# Antibody Fv substitutions against flagellar protein FliT

Target, FliT from Laribacter hongkongensis: MAMSEPVHELHSVLRQLEAWLNSSGEDVSQLEAALTRYSEQAALLADLLEQDSVPADQLSGLAELHQRVFALMQSRHADLAHQLSSERQVTRIQRAYGG

Starting Fv, numbered sequentially along each chain: VH: QVQLVESGAEVKKPGSSVKVSCKASGGSLNNHAASWVRQAPGQGPEWMGGIIPLLVREKYAPKFQGRVTITADDFAGTVYMELSSLRSEDTAMYYCAKSNDMKILSPMDVWGKGTTVTVSS VL: QSVLTQPPSVSAAPGQKVTISCSGSSSNIGVGGVSWYQQLPGTAPKLLIYDNNKRPSGIPDRFSGSKSGTSATLGITGLQTGDEADYYCGTKDRSGTREWVFGGGTKLTVL

This is the structural model for those sequences.
């Protein structure tokens, strides 16, 4: 398997988040959908990793991209938490990116 | 080369909680899983649980499920373990360790020096 | 209480060979890669062997590992007094909620 589907999907979601954050993103529904998709694909990837179904070398580019998105979200942490309509998503943002 | 350093030794009363931190330096934990392992005096190591910080995925040994919480602050390179409802038998050396991959149930290739938690009345 | 069983102690003279056994089950050693850890007095465990027989960088080749069925063995040749330590096997266990398990340890004395 050249690249597992959750790894590909997580790259896609993180690039979408990066673009949204860099454009001053105003469409909160896009942010909420991306965060939901991230959570879904992260859970699938974690399960595959427990099953030894993903070569570890597929993950280095993902970690780098995540770190860029993490920094962008941290700089906007309070604003993003205020904009989101779901208390679950607010808690997720604060847990993951509120540092 | 990543290095791991646990927070300082603690003395606690039965029934209280302890939160131990583990700071990474010389690298980050973003490409790794981290684990907490304890070792009571004169005994072998005992895996308590671990976390994949990038995926926000925790796993706990059944013995500690419900009493242990493992969290991470990927940005600062710190992993935490909180153990609640402390008993005298929780007196041990507590280590943090990392894997070389993002699998919690993988060999632990780097270990901190450990920190003592003493539970006494 | 350890899921993995090791002899409590072994001894041999400097320059000799020793083996340390680790017995488990089909739910752990039978399906998982076995690791070995050295714990020198007063220090944290150090990884010697992973995935049954692989050495991390910096571990000399006089340390070796093997696995057969539900048992694993650490071999140490050319024993040195600095090898006096506790040795632990470890692997994943899938018999219930998945977890990592260690053996109870073997104290190596170099006489």
């Amino acid at each position: 398997m050249a690249m597992s589907e959750p790894v590909h999907e997580l790259h896609s979601v993180l690039r979408q988040l990066e673009a949204w954050l860099n454009s001053s993103g105003e469409d909160v529904s896009q942010l909420e959908a991306a965060l939901t998709r991230y959570s879904e694909q992260a859970a699938l990837l974690a399960d595959l990793l427990e099953q030894d179904s993903v070569p570890a070398d597929q993950l280095s580019g993902l970690a780098e991209l995540h770190q860029r998105v993490f920094a962008l979200m941290q700089s906007r942490h309070a604003d993003l938490a205020h904009q989101l309509s779901s208390e679950r998503q607010v808690t997720r943002i604060q847990r993951a990116y509120g540092g | 080369q990543v290095q791991l350093v646990e927070s300082g030794a603690e003395v606690k009363k039965p029934g209280s909680s302890v939160k131990v931190s583990c700071k990474a330096s010389g690298g980050s934990l973003n490409n790794h899983a981290a684990s907490w392992v304890r070792q009571a005096p004169g005994q072998g190591p005992e895996w308590m649980g671990g976390i994949i910080p990038l995926l926000v995925r925790e796993k706990y040994a059944p013995k500690f499920q419900g009493r242990v919480t493992i969290t991470a602050d990927d940005f600062a390179g710190t992993v935490y373990m909180e153990l609640s409802s402390l008993r005298s038998e929780d007196t041990a050396m507590y280590y943090c360790a990392k894997s070389n991959d993002m699998k919690i149930l993988s060999p632990m290739d780097v270990w901190g020096k450990g920190t003592t938690v003493t539970v006494s009345s | 209480q350890s899921v993995l069983t090791q002899p409590p102690s072994v001894s041999a003279a400097p320059g000799q060979k020793v083996t340390i056994s680790c017995s488990g089950s089909s739910s752990n050693i039978g399906v998982g890669g076995v690791s070995w850890y050295q714990q020198l007095p007063g220090t944290a465990p150090k990884l010697l062997i992973y995935d049954n027989n692989k050495r991390p960088s910096g571990i000399p080749d006089r340390f070796s590992g093997s696995k057969s069925g539900t048992s694993a063995t650490l071999g140490i040749t050319g024993l040195q007094t600095g090898d006096e330590a506790d040795y632990y096997c470890g692997t994943k266990d899938r018999s219930g909620t998945r977890e990592w398990v260690f053996g109870g340890g073997t104290k190596l004395t170099v006489l």

Nothing was measured in the laboratory; all structures and effects on binding are a model's predictions.

## CDR-H2 and the target helices

Heavy-chain p.Leu54Ser left predicted binding essentially unchanged, and the starting design remained the baseline. Like leucine, serine lay against target His66 and made a backbone hydrogen bond to target Tyr38, a bond that needs no particular side chain. Elsewhere, the salt bridge to target Glu50 passed from heavy-chain Arg57 to Lys59, and heavy-chain Met102 reached target Leu49. The leucine side chain apparently contributed little that could not be made up.

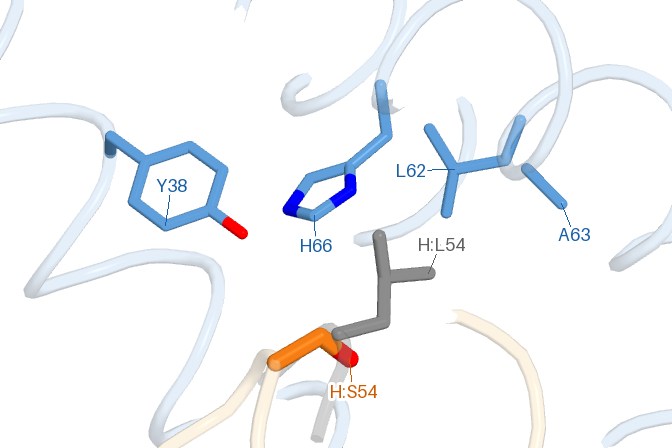
Heavy-chain p.Leu54Ser near target Tyr38, Leu62, Ala63 and His66, with the old side chain gray, the new one orange and target residues blue. Each close-up shows one of several predicted models, with close polar atoms joined by dashes; the text goes by what most predictions agree on, which may be fewer bonds.

Predicted binding was reduced by heavy-chain p.Leu55Ile, which was not kept. Leu55 had rested on a nonpolar helical patch formed by target Ala42, Leu45 and Ala46, whereas the mutant could not be placed reliably. Isoleucine is equally large and similarly hydrophobic but branches closer to the backbone, suggesting that shape mattered here.

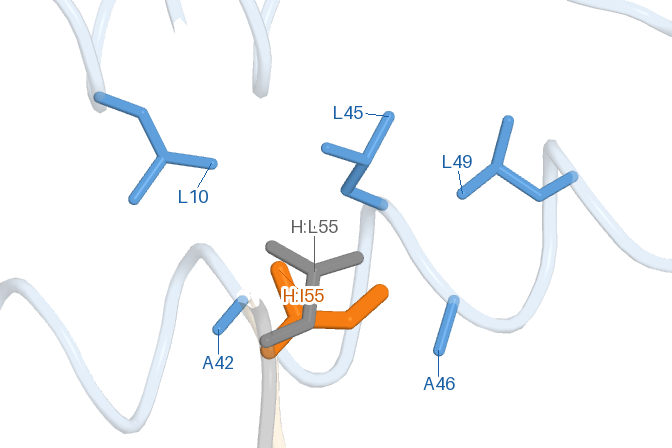
Heavy-chain p.Leu55Ile near target Ala42, Leu45, Ala46 and Leu49.

Heavy-chain p.Leu54Met + light-chain p.Thr97Asn produced a large predicted gain and became the baseline. Methionine preserved the interactions with target Tyr38 and His66 and extended to Leu62 and Ala63, while heavy-chain Asn30 gained a hydrogen bond to the target Ala63 backbone. Light-chain position 97 had no persistent target contact before or after. A flexible, unbranched side chain settling against the helix offered a plausible explanation, but neither substitution was tested alone.

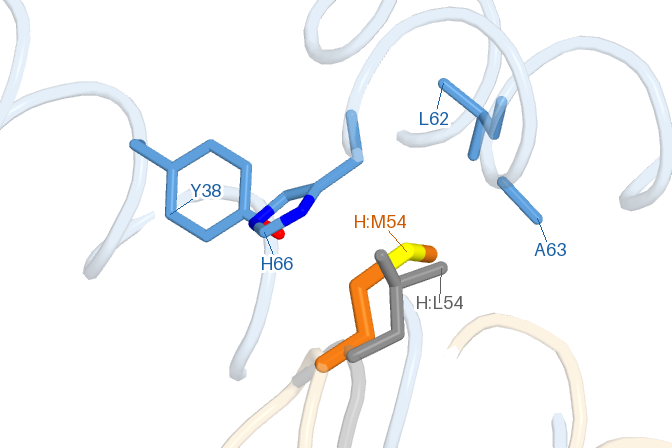
Heavy-chain p.Leu54Met near target Tyr38, Leu62, Ala63 and His66.

## CDR-H3, CDR-H2 and the CDR1 loops

With heavy-chain p.Lys103Tyr, predicted binding was about the same, so the baseline stood. Lysine in this CDR-H3 position had leaned on target Leu49 and formed a salt bridge with Asp52. Tyrosine retained the Leu49 contact and exchanged the salt bridge for a hydrogen bond to the target Val54 backbone. In this background, one polar interaction seemed to compensate for the other.

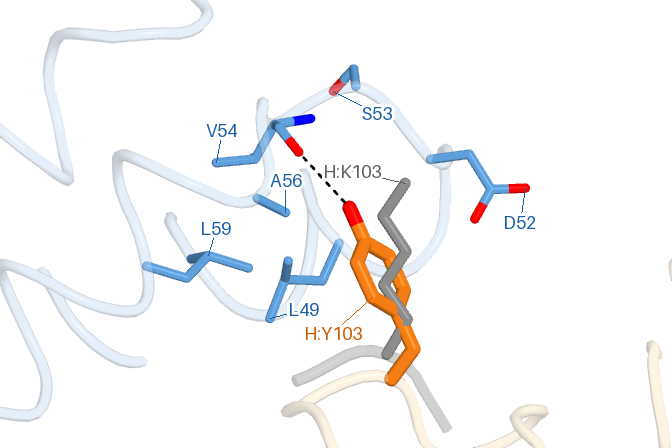
Heavy-chain p.Lys103Tyr near target Leu49, Asp52, Val54 and Leu59.

Heavy-chain p.Met54Ile + p.Leu55Met greatly underperformed the baseline in silico and was discarded. The original pair had spanned target Tyr38, Ala42, Leu45 and Ala46 on one helix and Leu62, Ala63 and His66 on another. The mutant had no dependable binding geometry, so the loss could not be traced to either position. Keeping both side chains hydrophobic was evidently not enough.

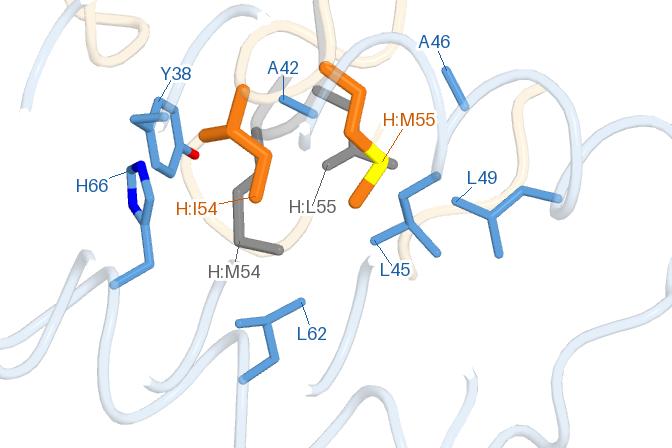
Heavy-chain p.Met54Ile + p.Leu55Met near target Tyr38, Ala42, Leu45, Ala46, Leu62 and His66.

Light-chain p.Gly32Ser had no appreciable effect on predicted binding and was not carried forward. Neither residue at this CDR-L1 position engaged the target consistently, so the added hydroxyl had no partner there. Heavy-chain framework residue Phe75 picked up a contact with target Tyr97, without evident benefit.

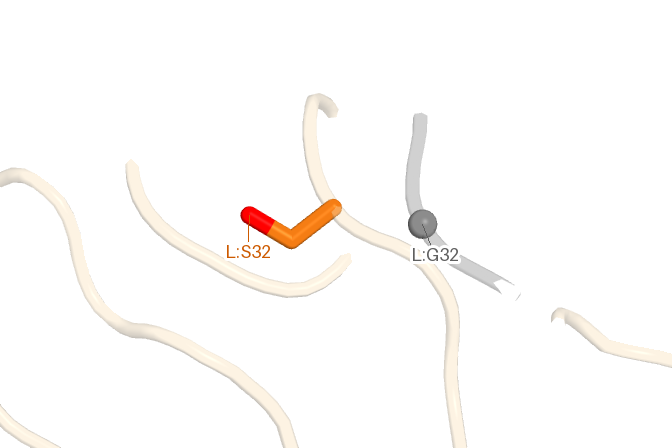
Light-chain p.Gly32Ser, with no target residue close enough to be drawn.

Predicted binding was improved by heavy-chain p.His32Tyr, which joined the baseline. Neither histidine nor tyrosine maintained contact with the target, and the contacts did not explain the gain. The larger ring may have supported the conformation of CDR-H1 or a neighboring loop, although this remained conjecture.

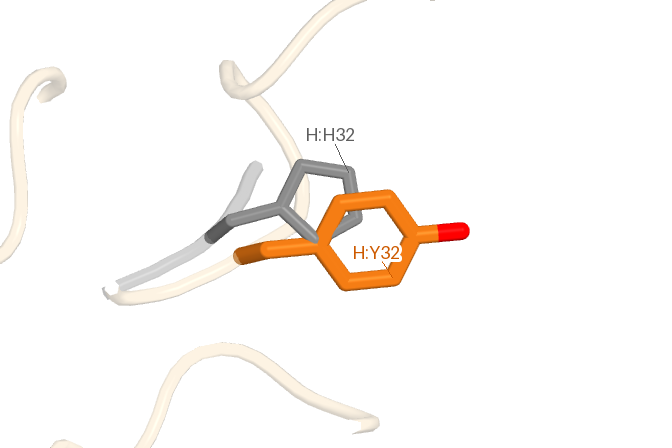
Heavy-chain p.His32Tyr, with no target residue near enough to appear.

Heavy-chain p.Leu55Gln caused a large predicted loss and was rejected. The leucine contacts with target Ala42, Leu45 and Ala46 gave way to an uncertain placement of the Fv. Glutamine ends in a polar amide, for which those nonpolar side chains offer no hydrogen-bonding partner. Polarity could have added to the shape mismatch inferred for isoleucine.

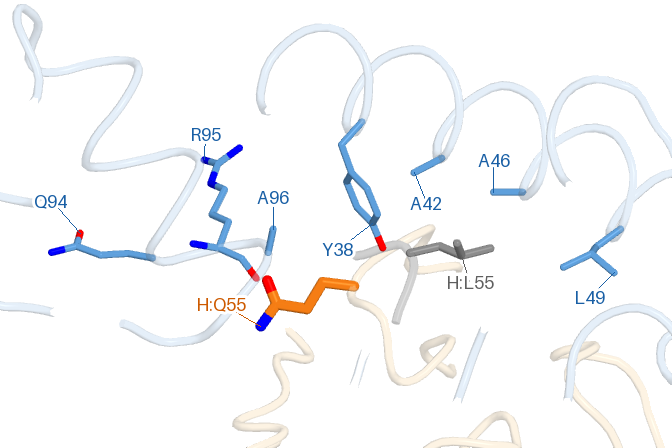
Heavy-chain p.Leu55Gln, laid onto the earlier design's pose, near target Tyr38, Ala42, Ala46 and Leu49.

## The heavy-chain face from target Tyr38 to His66

Heavy-chain p.Met102Tyr reduced predicted binding, and methionine was retained. Met102 in CDR-H3 had touched both Leu49 and Leu59 of the target. Tyrosine reached only Leu59, and the adjacent heavy-chain Lys103 also lost its hold on Leu49. The rigid ring probably fitted between these leucines less well than a flexible chain, drawing the loop away from target Leu49.

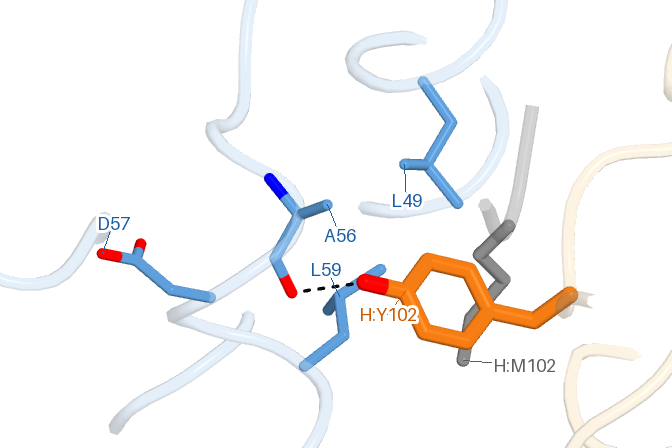
Heavy-chain p.Met102Tyr near target Leu49, Ala56, Asp57 and Leu59.

A large predicted loss followed heavy-chain p.Met54Phe, leaving the baseline as it was. Phenylalanine kept the backbone hydrogen bond to target Tyr38 and the contacts with Leu62 and His66, but not the one with Ala63. Heavy-chain Asn30 also lost its hydrogen bonds to target His66 and the Ala63 backbone. Since the much smaller serine had been tolerated in place of leucine, the likely problem was a bulky, inflexible ring disturbing the approach of neighboring CDR-H1.

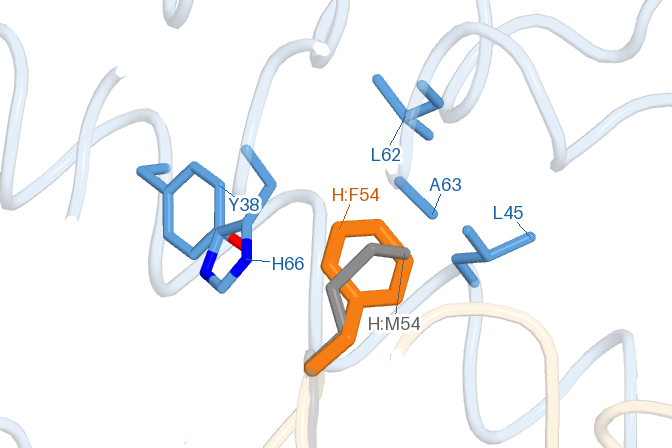
Heavy-chain p.Met54Phe near target Tyr38, Leu45, Leu62, Ala63 and His66.

Heavy-chain p.Leu55Ala was expected to hurt binding severely and was not adopted. The model found no reliable arrangement for this mutant. Alanine is nonpolar and suits most backbones, but its methyl group was probably too short to cover target Ala42, Leu45 and Ala46 as leucine had done.

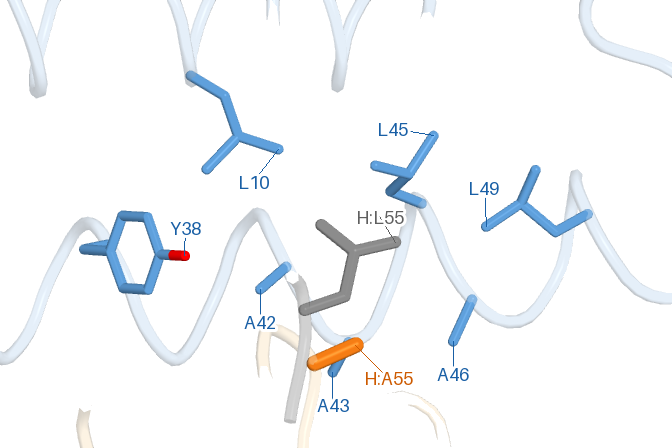
Heavy-chain p.Leu55Ala near target Tyr38, Ala42, Leu45 and Ala46.

Heavy-chain p.Leu55Tyr also fell far below the baseline in silico and was dropped. Again the placement was too uncertain for new contacts to be assigned. A long, flat ring with a hydroxyl tip may have been unable to sit where leucine met target Ala42, Leu45 and Ala46. Together with the alanine result, this suggested that the patch required a closely matched size.

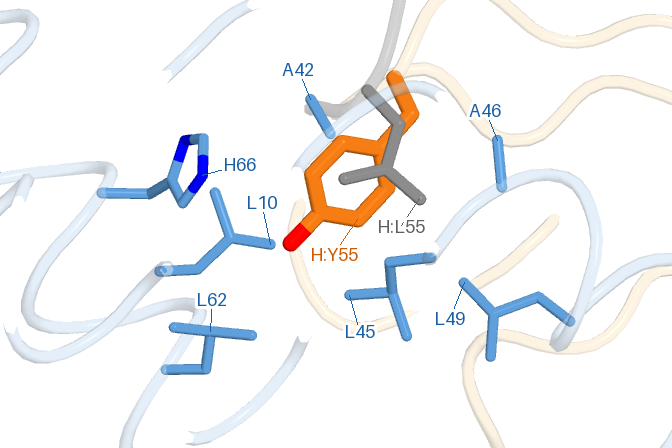
Heavy-chain p.Leu55Tyr near target Ala42, Leu45, Ala46, Leu49 and His66.

Predicted binding was sharply reduced by heavy-chain p.Arg57Gly, so arginine stayed. This CDR-H2 residue had hydrogen-bonded to the target Ala43 backbone, lain across Ala46 and formed a salt bridge with Asp47. Glycine sustained none of these interactions, and heavy-chain Asn30 lost its bond to the target Ala63 backbone. Arginine appeared well suited because its aliphatic stem could cover a nonpolar surface while its charged tip reached an acid. Glycine may also have loosened the loop.

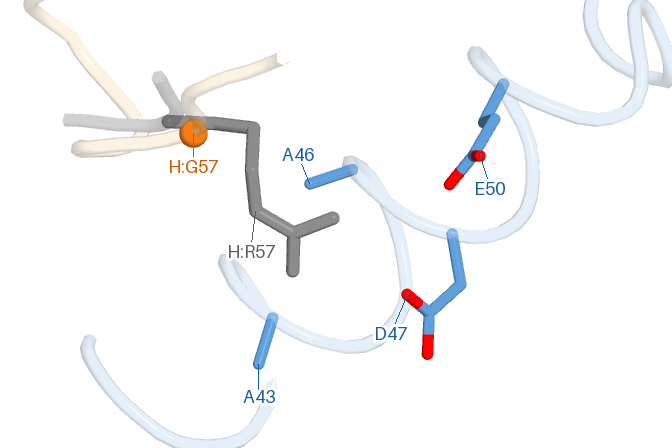
Heavy-chain p.Arg57Gly near target Ala43, Ala46, Asp47 and Glu50.

Heavy-chain p.Leu55Trp + p.Asp101Tyr gave a large predicted loss and was set aside. Leu55 had occupied the patch at target Ala42, Leu45 and Ala46, whereas Asp101 in CDR-H3 had made no lasting target contact. The mutant could not be positioned with confidence. Crowding by tryptophan would fit the other results at heavy-chain position 55, but an effect of the second substitution could not be excluded.

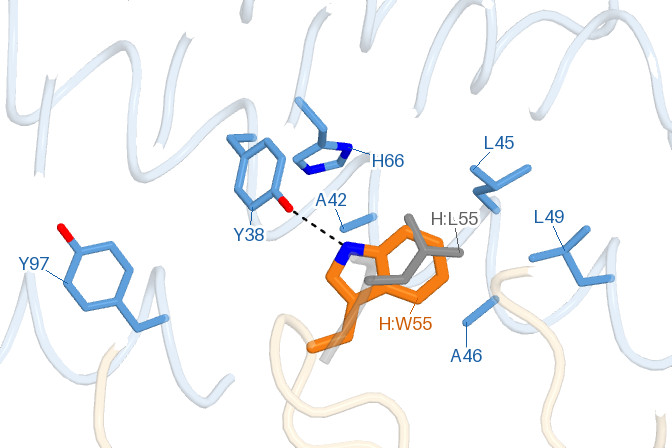
Heavy-chain p.Leu55Trp near target Tyr38, Ala42, Leu45, Ala46 and Leu49.

## The acidic edge at target Glu50 and Asp52, and CDR-H1

Light-chain p.Lys92Tyr outperformed the baseline in silico and was carried forward. Lysine in this CDR-L3 position had formed a salt bridge with target Asp52; tyrosine instead lay against Glu50 and hydrogen-bonded to it. On the heavy chain, Asn31, Lys59 and Leu105 gained contacts with target Ala63, Glu50 and Asp52, respectively, while Met102 lost target Leu59. The salt bridge may have been dispensable because heavy-chain Lys103 and light-chain Arg94 also paired with target Asp52. Tyrosine could thus add surface contact and a polar bond at the neighboring acid at little cost.

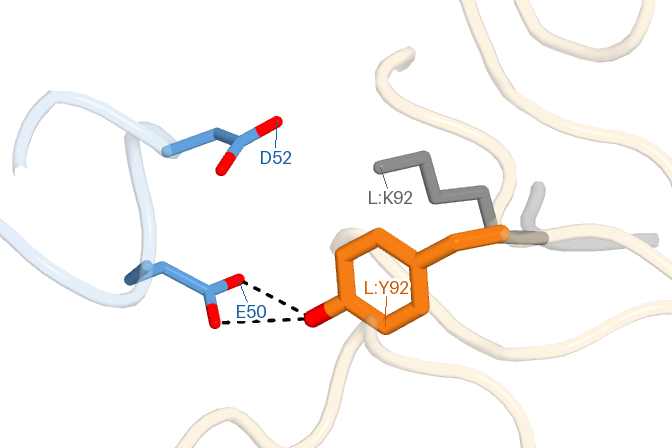
Light-chain p.Lys92Tyr near target Glu50 and Asp52.

Heavy-chain p.Lys103Tyr + p.Ile104Phe reduced predicted binding and was not retained. Tyr103 contacted target Leu49 and Leu59 and bonded to the Val54 backbone, but gave up the Asp52 salt bridge. Phe104 only grazed target Glu50, where isoleucine had made no regular target contact. Heavy-chain Asn30, Asn31 and Phe75 gained interactions with target Phe70, Ala63 and Met73, respectively. However, light-chain Tyr92 no longer rested on target Glu50, light-chain Arg94 lost its salt bridge to target Asp52, and light-chain Arg98 lost its bond to target Gln51. Weakened CDR-L3 engagement plausibly outweighed the additions.

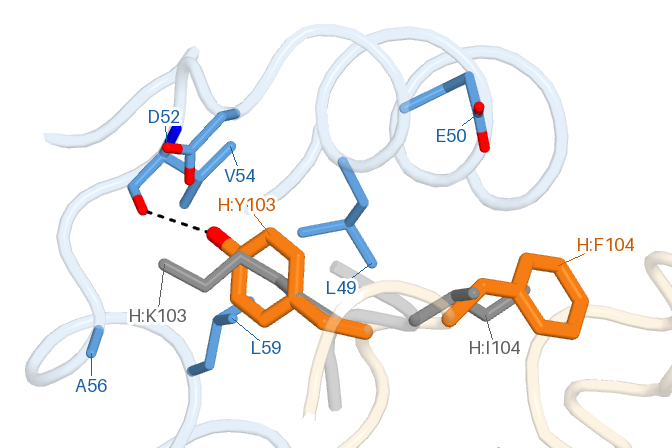
Heavy-chain p.Lys103Tyr + p.Ile104Phe near target Leu49, Glu50, Asp52, Val54 and Leu59.

Heavy-chain p.Asn31Thr was roughly neutral for predicted binding, and the baseline was kept. Threonine preserved asparagine's contact with target Ala63 and its hydrogen bond to Gln67, and also nestled against Gln67. The Fv shifted on the target: heavy-chain Met102 regained target Leu59, heavy-chain Asp74 left target Phe70, and light-chain Arg98 lost its bond to target Gln51. Either small polar side chain appeared adequate in this CDR-H1 position.

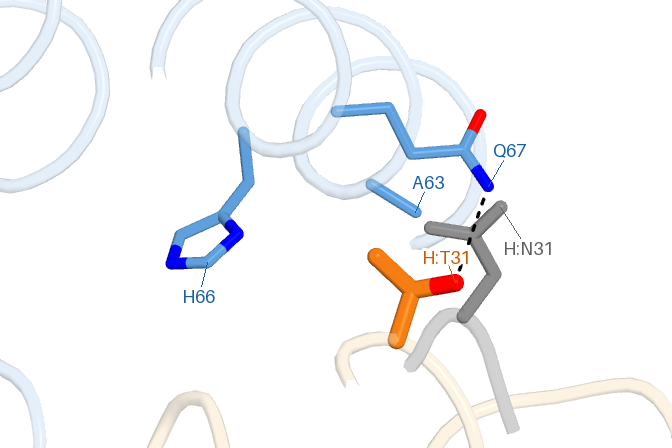
Heavy-chain p.Asn31Thr near target Ala63, His66 and Gln67.

Heavy-chain p.Lys103Tyr, made alone on the current baseline, gave a predicted loss and was rejected. Tyrosine touched target Leu49, Asp52 and Leu59 and bonded to the Val54 backbone, and heavy-chain Met102 reached target Leu59. Yet the lysine's salt bridge disappeared, as did the interactions of light-chain Tyr92 and the packing of light-chain Arg98 with target Glu50. The same substitution had been neutral before heavy-chain Tyr32 and light-chain Tyr92 were introduced. One interpretation was that heavy-chain Lys103 became more important once light-chain Lys92 no longer helped to hold target Asp52.

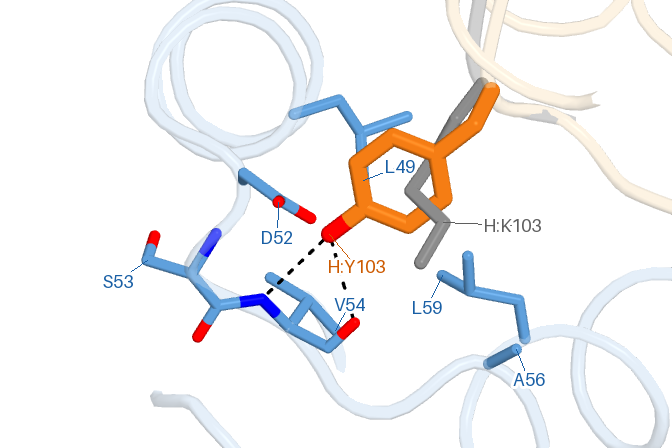
Heavy-chain p.Lys103Tyr near target Leu49, Asp52, Val54 and Leu59.

## The interface as a whole

The best design carried heavy-chain p.His32Tyr + p.Leu54Met and light-chain p.Lys92Tyr + p.Thr97Asn. Its predicted binding was greatly improved over the start, and its interface was modelled with confidence.

Final Fv: VH: QVQLVESGAEVKKPGSSVKVSCKASGGSLNNYAASWVRQAPGQGPEWMGGIIPMLVREKYAPKFQGRVTITADDFAGTVYMELSSLRSEDTAMYYCAKSNDMKILSPMDVWGKGTTVTVSS VL: QSVLTQPPSVSAAPGQKVTISCSGSSSNIGVGGVSWYQQLPGTAPKLLIYDNNKRPSGIPDRFSGSKSGTSATLGITGLQTGDEADYYCGTYDRSGNREWVFGGGTKLTVL

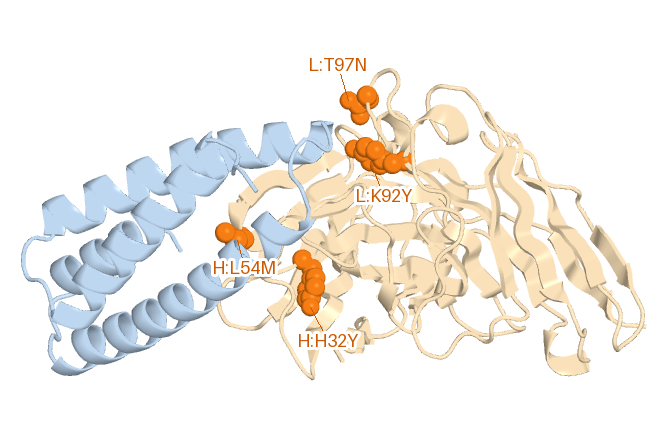
The whole final complex, with the target pale blue, the binder pale orange and side chains that differ from the start as orange spheres.

The predictions favored a closely fitted CDR-H2 on the FliT helices. Heavy-chain position 55 needed leucine against target Ala42, Leu45 and Ala46, and position 57 favored arginine reaching Ala43, Ala46 and Asp47. The best design placed flexible methionine at heavy-chain position 54, against target Leu62 and His66, with a backbone bond to Tyr38. Alongside, a small polar residue at heavy-chain position 31 met target Gln67, and heavy-chain framework residues Asp74 and Phe75 covered target Phe70. Tyrosine was preferred at heavy-chain position 32 without any persistent target contact.

Around target Leu49 to Asp52, the predictions favored mixing nonpolar contact with positive charge. Heavy-chain Met102 and Lys103 covered target Leu49, while heavy-chain Lys103 and light-chain Arg94 paired with target Asp52. Target Glu50 was held by heavy-chain Lys59 and light-chain Tyr92 and Arg98. The changes to avoid, on these predictions, were replacing heavy-chain Leu55, stripping the side chain from heavy-chain Arg57, and placing aromatic rings at heavy-chain positions 54 or 102, or at 103 once light-chain Tyr92 was present.